The site on this CARD domain-containing protein from Cyprinoidei posed an awkward chemical problem: its mostly helical surface offered only a modest nonpolar patch, set among glutamines and charges of both signs. A nanobody had to cover that patch while satisfying the polar groups around it.

Target sequence: MNSFEAQFVDKNEAALIQRVTSVMPIADELKNKGMIHAEKYAEIKAEVTNQGKMRKLFEAVESGGNRVKYDFYYALKHHEKFLFEELGGRVTAENTCEVDSKQNQQESMELL

Starting nanobody (VHH): EVQLVESGGGLVQAGGSLRLSCVASGINLAESPGAWYRQPPGNERDWVATIFRKSTAYADSVKGRFTVSRDNAKNTLYLQMNSLEPEDTATYYCWDTKDGIWGQGTLVTVSS

Predicted complex (target, then binder):
Amino acid sequence: MNSFEAQFVDKNEAALIQRVTSVMPIADELKNKGMIHAEKYAEIKAEVTNQGKMRKLFEAVESGGNRVKYDFYYALKHHEKFLFEELGGRVTAENTCEVDSKQNQQESMELL
Amino acid sequence: EVQLVESGGGLVQAGGSLRLSCVASGINLAESPGAWYRQPPGNERDWVATIFRKSTAYADSVKGRFTVSRDNAKNTLYLQMNSLEPEDTATYYCWDTKDGIWGQGTLVTVSS
């Protein structure tokens, strides 16, 4: 289990609850992967505000442990890219070699 | 039944500090996100800070100057405001995310 994703989720609970707006797309993704139960999904959907929805989503994420936090991390990356990046989510070039950005590997993107 | 009571506001010179308190009754602040908002004269309420469990989040305009905290034994939410500027002049409210309850507000006036 990769602890970085779980630590990111735990560290940023307040910011995510306050600022995520794409709550239902994230919940949809987690439900479709079997990470949250239909009953909890219905509770999330029933909340009036984004903050209330996120609070309910976090109840499910916390009870599901590191596996659910891992999927939640990547759902945040997919649906809330700019907030995810602002909070320190990893947005490095993945497996895609999108360009001869070898300077990228030696410049401000390297972590030491 | 549910009440949030802010206090600690007042007149302070720029560069000064104030500590705001929000005493809750009828709810348990340890179990729900607590937030501070402010309403400058003639403007809408703006988010300031949120605390939930061990996580905090701040609006960019107050990062590094304000600190949100809570005392679960006293069921009280705090906002420590340092390096105050005239632009921080506003009525400050605490907000209970779970029930959508506002306090009555405490006025902070920062004079140059």

All structures and outcomes here were computed rather than measured, so even the plausible ones remain predictions. Numbering runs sequentially along each chain, without an antibody scheme. Each step made one or two replacements in the current lead, meaning the best binder so far, and was compared with it.

## Step 1: A57Q

Binder A57, in CDR2, rested against target A14 and A15. With glutamine there, the design ranked far lower than the starting nanobody. No reliable binding pose emerged, possibly because a longer, polar side chain fitted poorly where a methyl group had met two others.

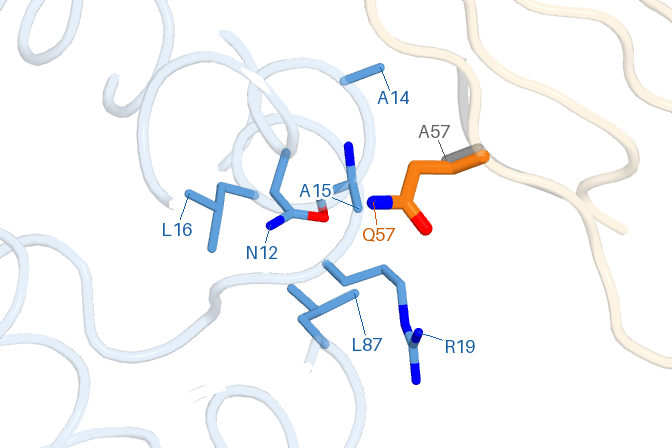
A57Q laid onto the earlier pose near target A14 and A15, with the old side chain gray, the new one orange and target residues blue. Each close-up shows one of several predicted models, with close polar atoms joined by dashes; the text counts only contacts that most of the models share.

## Step 2: F52M

Methionine replaced the CDR2 phenylalanine that lay across target E13, A14 and I17. The predicted effect was strongly negative, and the binder could not be placed with confidence. Since methionine is also hydrophobic, the flat, rigid shape of the ring probably mattered.

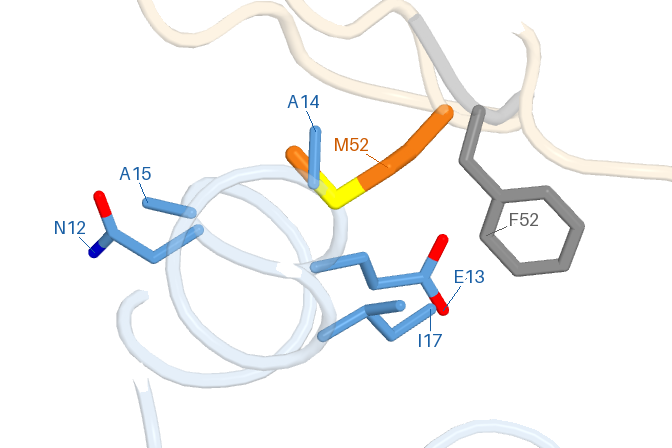
F52M overlaid on the earlier pose, beside target E13, A14 and I17.

## Step 3: A57W

The binder alanine facing target A14 and A15 next became tryptophan. This variant was far inferior by the score and had no dependable pose. Glutamine and tryptophan differ greatly in chemistry, which suggested that size was their shared problem.

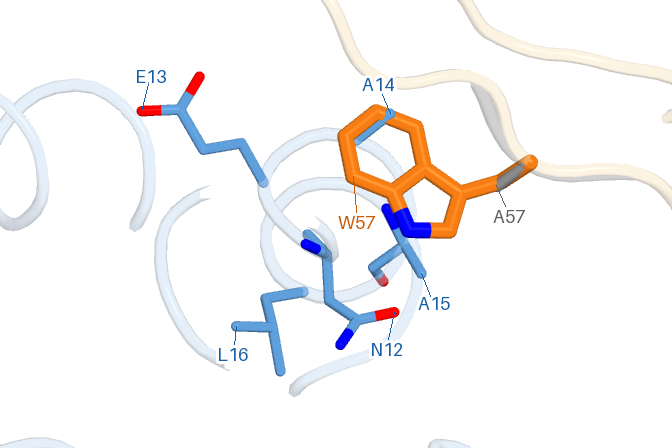
A57W superimposed on the earlier pose, near target N12, A14 and A15.

## Step 4: F52E and T97I

Glutamate replaced the binder ring covering target E13, A14 and I17, while isoleucine replaced T97 in CDR3, which touched target Q51. Together they were predicted to be severely damaging, leaving the new contacts uncertain. An acid beside target E13 could have added repulsion while sacrificing nonpolar contact, but neither replacement was tested alone.

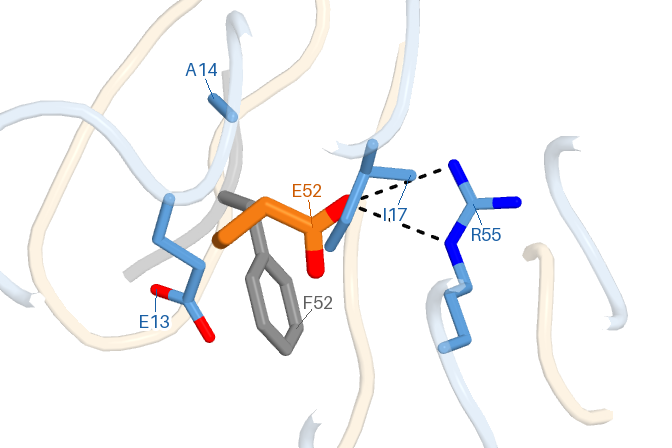
F52E with target E13, A14, I17 and R55.

## Step 5: S55Y and A57F

Two small CDR2 residues became aromatic. Binder S55 had nestled against target E13 and A14, hydrogen bonding to their backbone and that of K11, while binder A57 touched target A14 and A15. The modelled interface deteriorated sharply, with no trustworthy pose remaining. Either ring may have been too large to sit so near the helix.

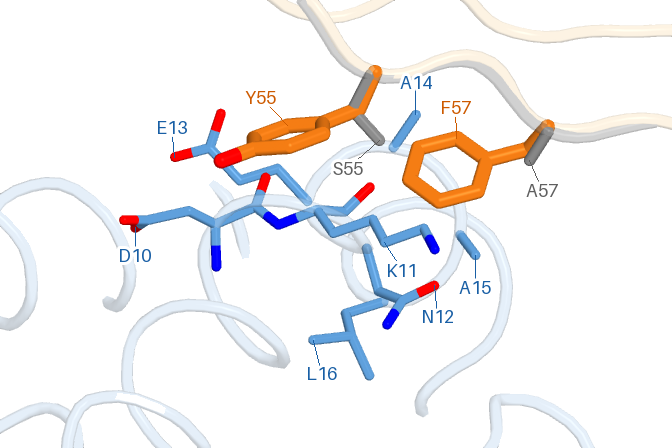
S55Y and A57F laid onto the earlier pose, along target K11, E13, A14 and A15.

## Step 6: R53P

Binder R53 in CDR2 formed salt bridges with target E13 and E62. Its replacement by proline ranked far lower and gave no convincing complex. Proline cannot pair with either acid, and its constrained backbone may also have distorted the loop.

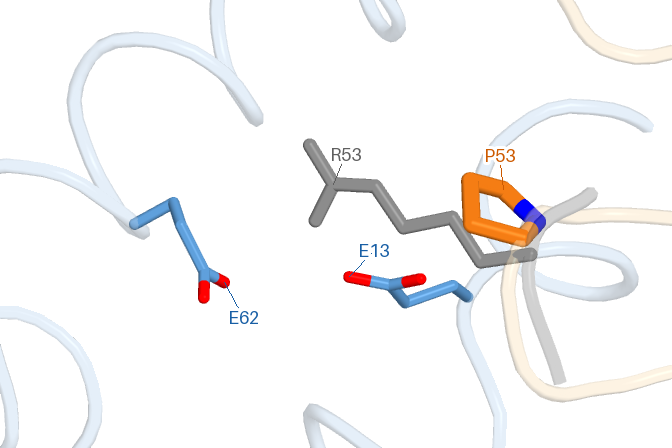
R53P on the earlier pose, opposite target E13 and E62.

## Step 7: R53Y and T56L

Tyrosine took the place of the arginine bridging target E13 and E62, and leucine replaced CDR2 residue T56, which only grazed target A14. The predicted effect was strongly negative, and the binding geometry was unresolved. Loss of the positive charge would fit both this result and R53P, although a contribution from leucine could not be excluded.

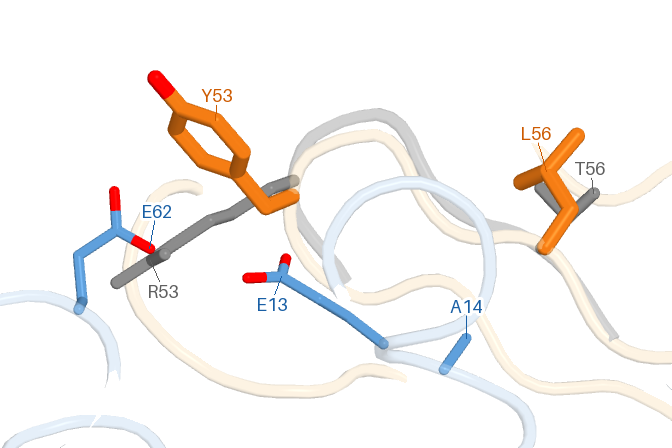
R53Y and T56L overlaid on the earlier pose, with target E13, A14 and E62.

## Step 8: S55W

Here the binder serine bonded to the backbone of target K11, E13 and A14 was changed alone, to tryptophan. That was predicted to be highly damaging. No pose was reliable enough to inspect, but an indole seemed unlikely to fit where a small hydroxyl had reached the main chain.

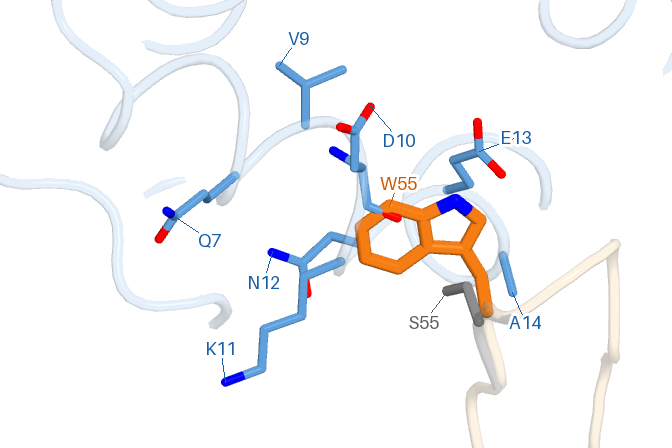
S55W superimposed on the earlier pose, beside target D10, K11, E13 and A14.

## Step 9: T50F and S55N

In CDR2, phenylalanine replaced T50, a hydrogen bond partner of target Q18, and asparagine replaced the serine that engaged the target backbone. The pair was far inferior by the score, without a well-defined pose. Phenylalanine lacks the hydroxyl, and asparagine may have had the wrong reach, so either could have been responsible.

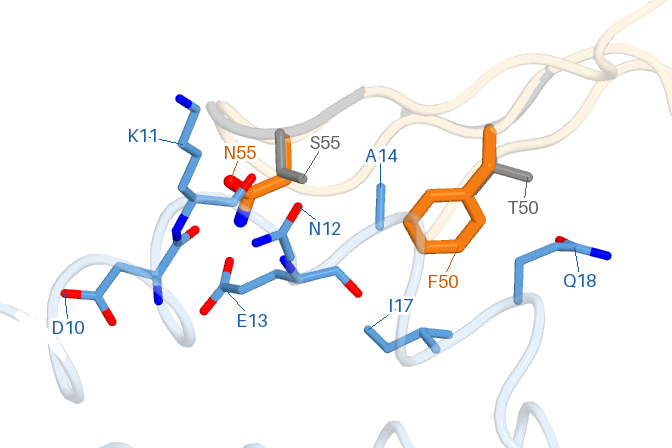
T50F and S55N on the earlier pose, near target K11, A14 and Q18.

## Step 10: T56F

Binder T56, in marginal contact with target A14, became phenylalanine. The replacement was predicted to be tolerated, with no clear gain, so the starting nanobody remained the current lead. The ring likewise only brushed target A14, suggesting that this side chain pointed largely away from the interface.

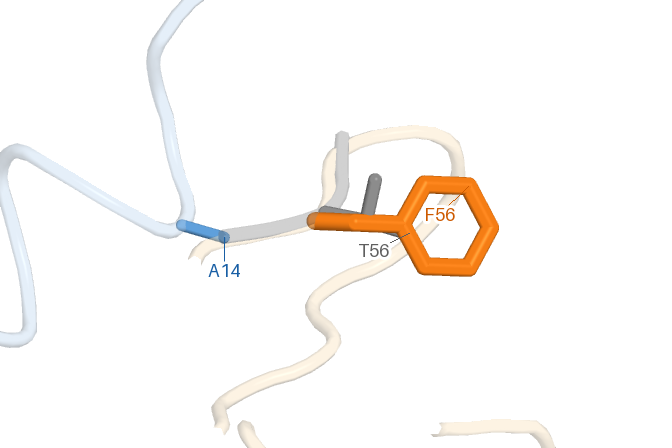
T56F beside target A14.

## Step 11: P33V

Valine replaced the CDR1 proline that leaned on target I17 and R55. The modelled interface improved, and this variant became the current lead. Valine kept both contacts, while binder F52 gained one with target R55. A branched hydrophobic residue with a less restricted backbone may have let the neighbouring side chains settle together more closely.

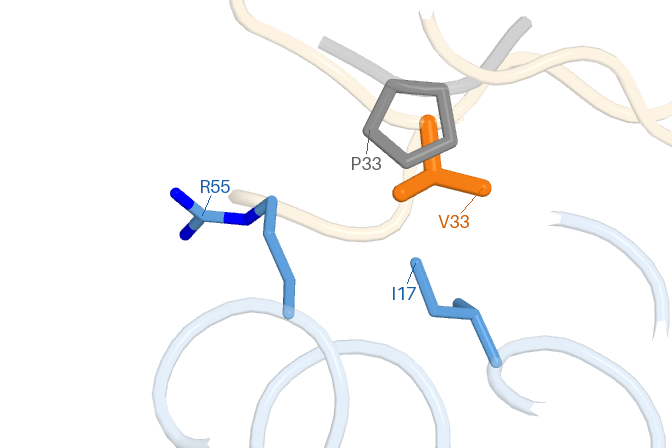
P33V with target I17 and R55.

## Step 12: V33I and S55V

The new binder valine, against target I17 and R55, was enlarged to isoleucine, and the serine bonded to the target backbone became valine. This combination ranked far lower than the current lead and could not be positioned reliably. Losing the serine hydroxyl was a plausible cause, though the effect of isoleucine was not isolated.

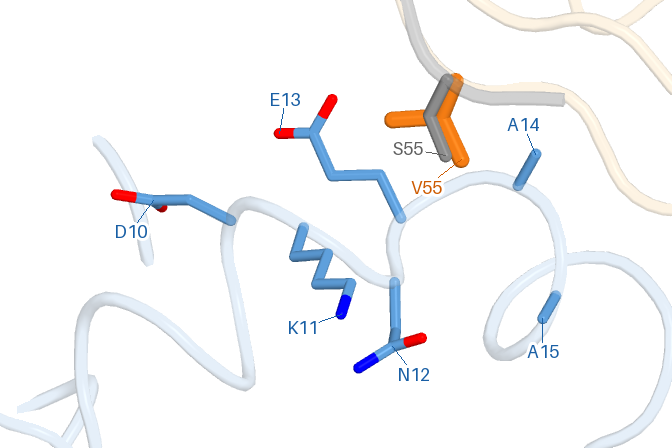
S55V laid onto the earlier pose, near target K11, E13 and A14.

## Step 13: A35I

Binder A35 in CDR1, which scarcely reached target Q18, was replaced with isoleucine. The change was predicted to be advantageous and joined V33 in the current lead. Isoleucine made contact with target Q18 and Q51, probably filling space that alanine had left empty. Elsewhere, binder T97 gained a backbone hydrogen bond to target T49, and framework residue D60 no longer sat close to the like charge of target E86.

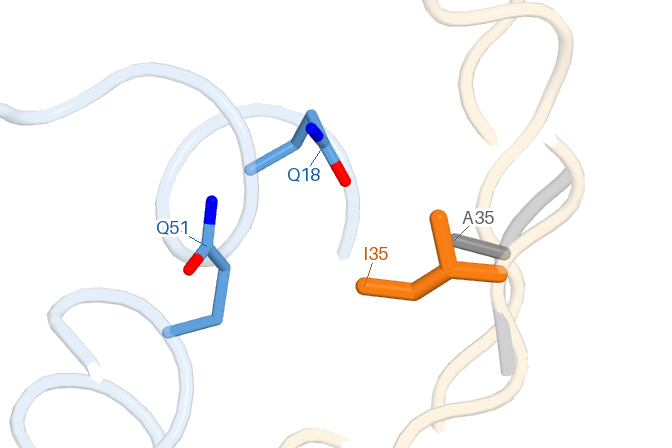
A35I with target Q18 and Q51.

## Step 14: S55L

Leucine was substituted for binder S55, the hydrogen bond partner of the backbone at target K11, E13 and A14. The modelled interface deteriorated greatly, and no credible pose was found. Leucine offers bulk without side-chain hydrogen bonds, a likely mismatch for exposed peptide groups.

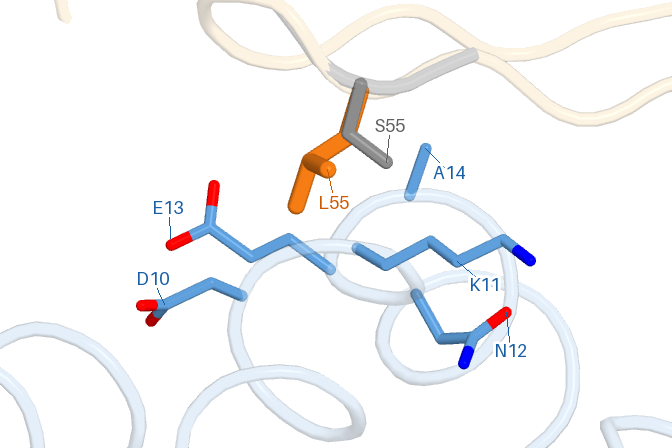
S55L overlaid on the earlier pose, beside target K11, E13 and A14.

## Step 15: S55H

The same serine, with its bonds to the target main chain, was then exchanged for histidine. By the score this was far inferior, and its placement was uncertain. Histidine can form hydrogen bonds, so polarity apparently was insufficient without serine's small size and geometry.

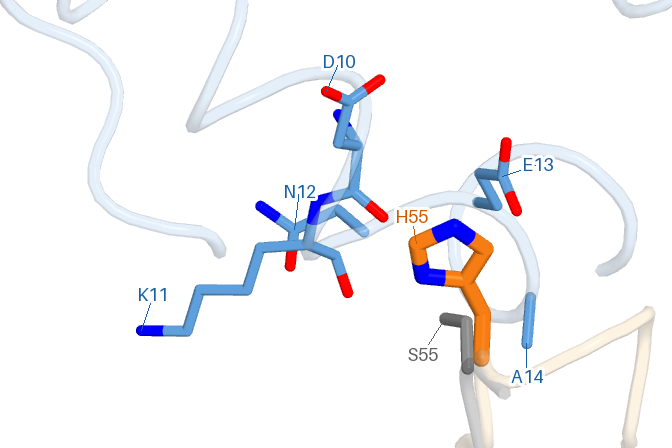
S55H on the earlier pose, next to target K11, E13 and A14.

## Step 16: F52D

Aspartate replaced binder F52, which by then contacted target E13, I17 and R55. The predicted effect was heavily negative, with no secure pose. Any attraction to target R55 presumably could not offset the missing ring and the nearby acid of target E13.

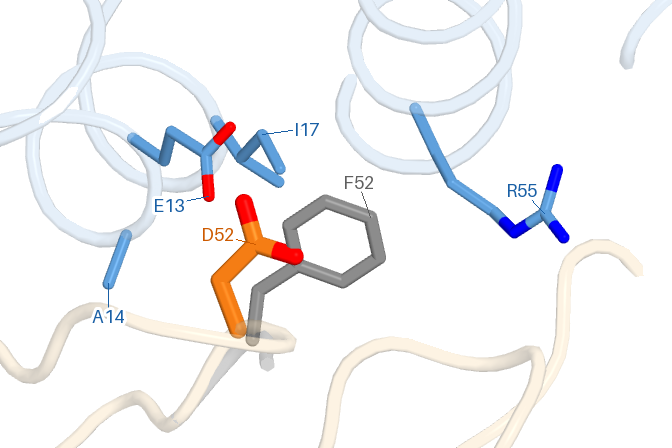
F52D superimposed on the earlier pose, among target E13, A14, I17 and R55.

## Step 17: T56N

Binder T56, still just skimming target A14, became asparagine. The ranking was essentially unchanged, and the replacement was not kept. Asparagine touched target A14 equally lightly, and binder F52 regained contact with that alanine to no evident benefit. As with T56F, the position appeared peripheral.

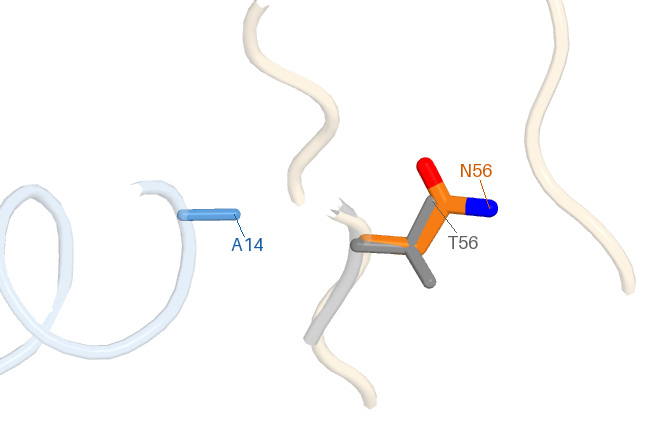
T56N beside target A14.

## Step 18: I51T and T97E

Threonine replaced binder I51 in CDR2, which hardly touched target A14. Glutamate replaced binder T97, which lay against target Q51 and made a backbone hydrogen bond to target T49. The pair ranked higher, and both entered the current lead.

Binder E97 preserved those contacts and added a salt bridge to target R55, whereas binder T51 remained marginal. Target Q18 lost its packing with binder I35 and a hydrogen bond with binder W47. The new charge pair was the likeliest source of the gain, but no variant separated the two replacements.

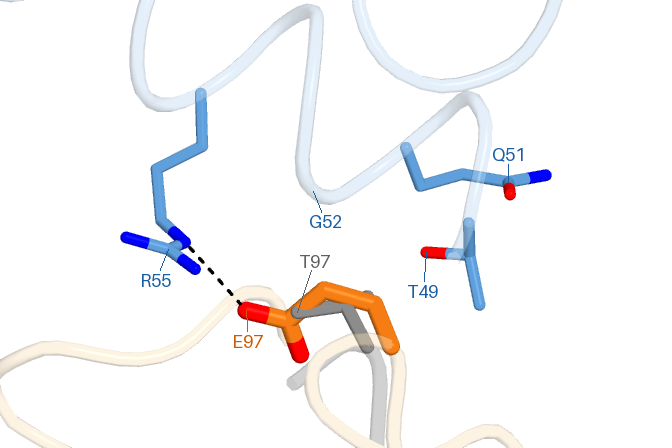
T97E with target T49, Q51, G52 and R55.

## The resulting design and what the target favored

The best design overall carried P33V, A35I, I51T and T97E. It ranked far higher than the start, and its interface was predicted with confidence.

Final sequence: EVQLVESGGGLVQAGGSLRLSCVASGINLAESVGIWYRQPPGNERDWVATTFRKSTAYADSVKGRFTVSRDNAKNTLYLQMNSLEPEDTATYYCWDEKDGIWGQGTLVTVSS

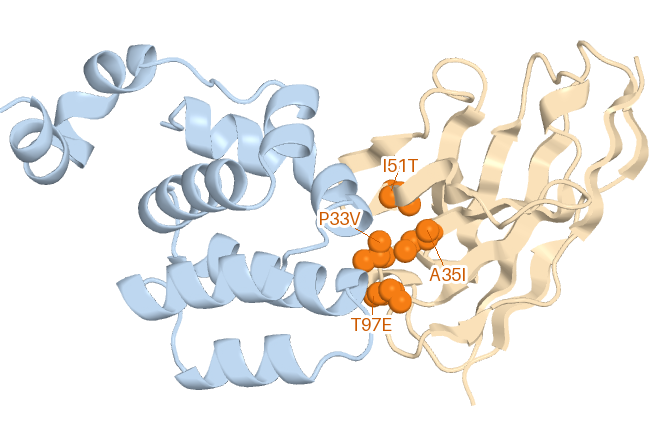
The whole final complex, with the target pale blue, the binder pale orange and side chains that differ from the start as orange spheres.

The predictions favored keeping a closely fitted CDR2: an aromatic ring at binder position 52 over target E13, I17 and R55, arginine at 53 for target E13 and E62, serine at 55 for the target backbone at K11 and A14, and a small alanine at 57 against target A14 and A15. Binder Y37 and T50 supplied hydrogen bonds to target Q18, and binder W47 covered target Q18 and R19, although none of these three was varied alone.

The predicted gains lay around that core. They favored branched hydrophobic residues in CDR1, with valine at 33 against target I17 and R55 and isoleucine at 35 against target Q51. Glutamate at binder 97, facing target R55, was probably helpful too, though it was seen only alongside I51T. Nearby in the final model, binder W95 met target T49 and Q51, and binder K98 lay against target R55.

The models argued against enlarging binder positions 55 or 57, trading the ring at 52 for a flexible or acidic side chain, or giving up the arginine at 53. Binder position 56 accepted both an aromatic and a polar residue without reward. Binder D60 was again close to target E86 in the final complex, a possible repulsion that was never tested directly.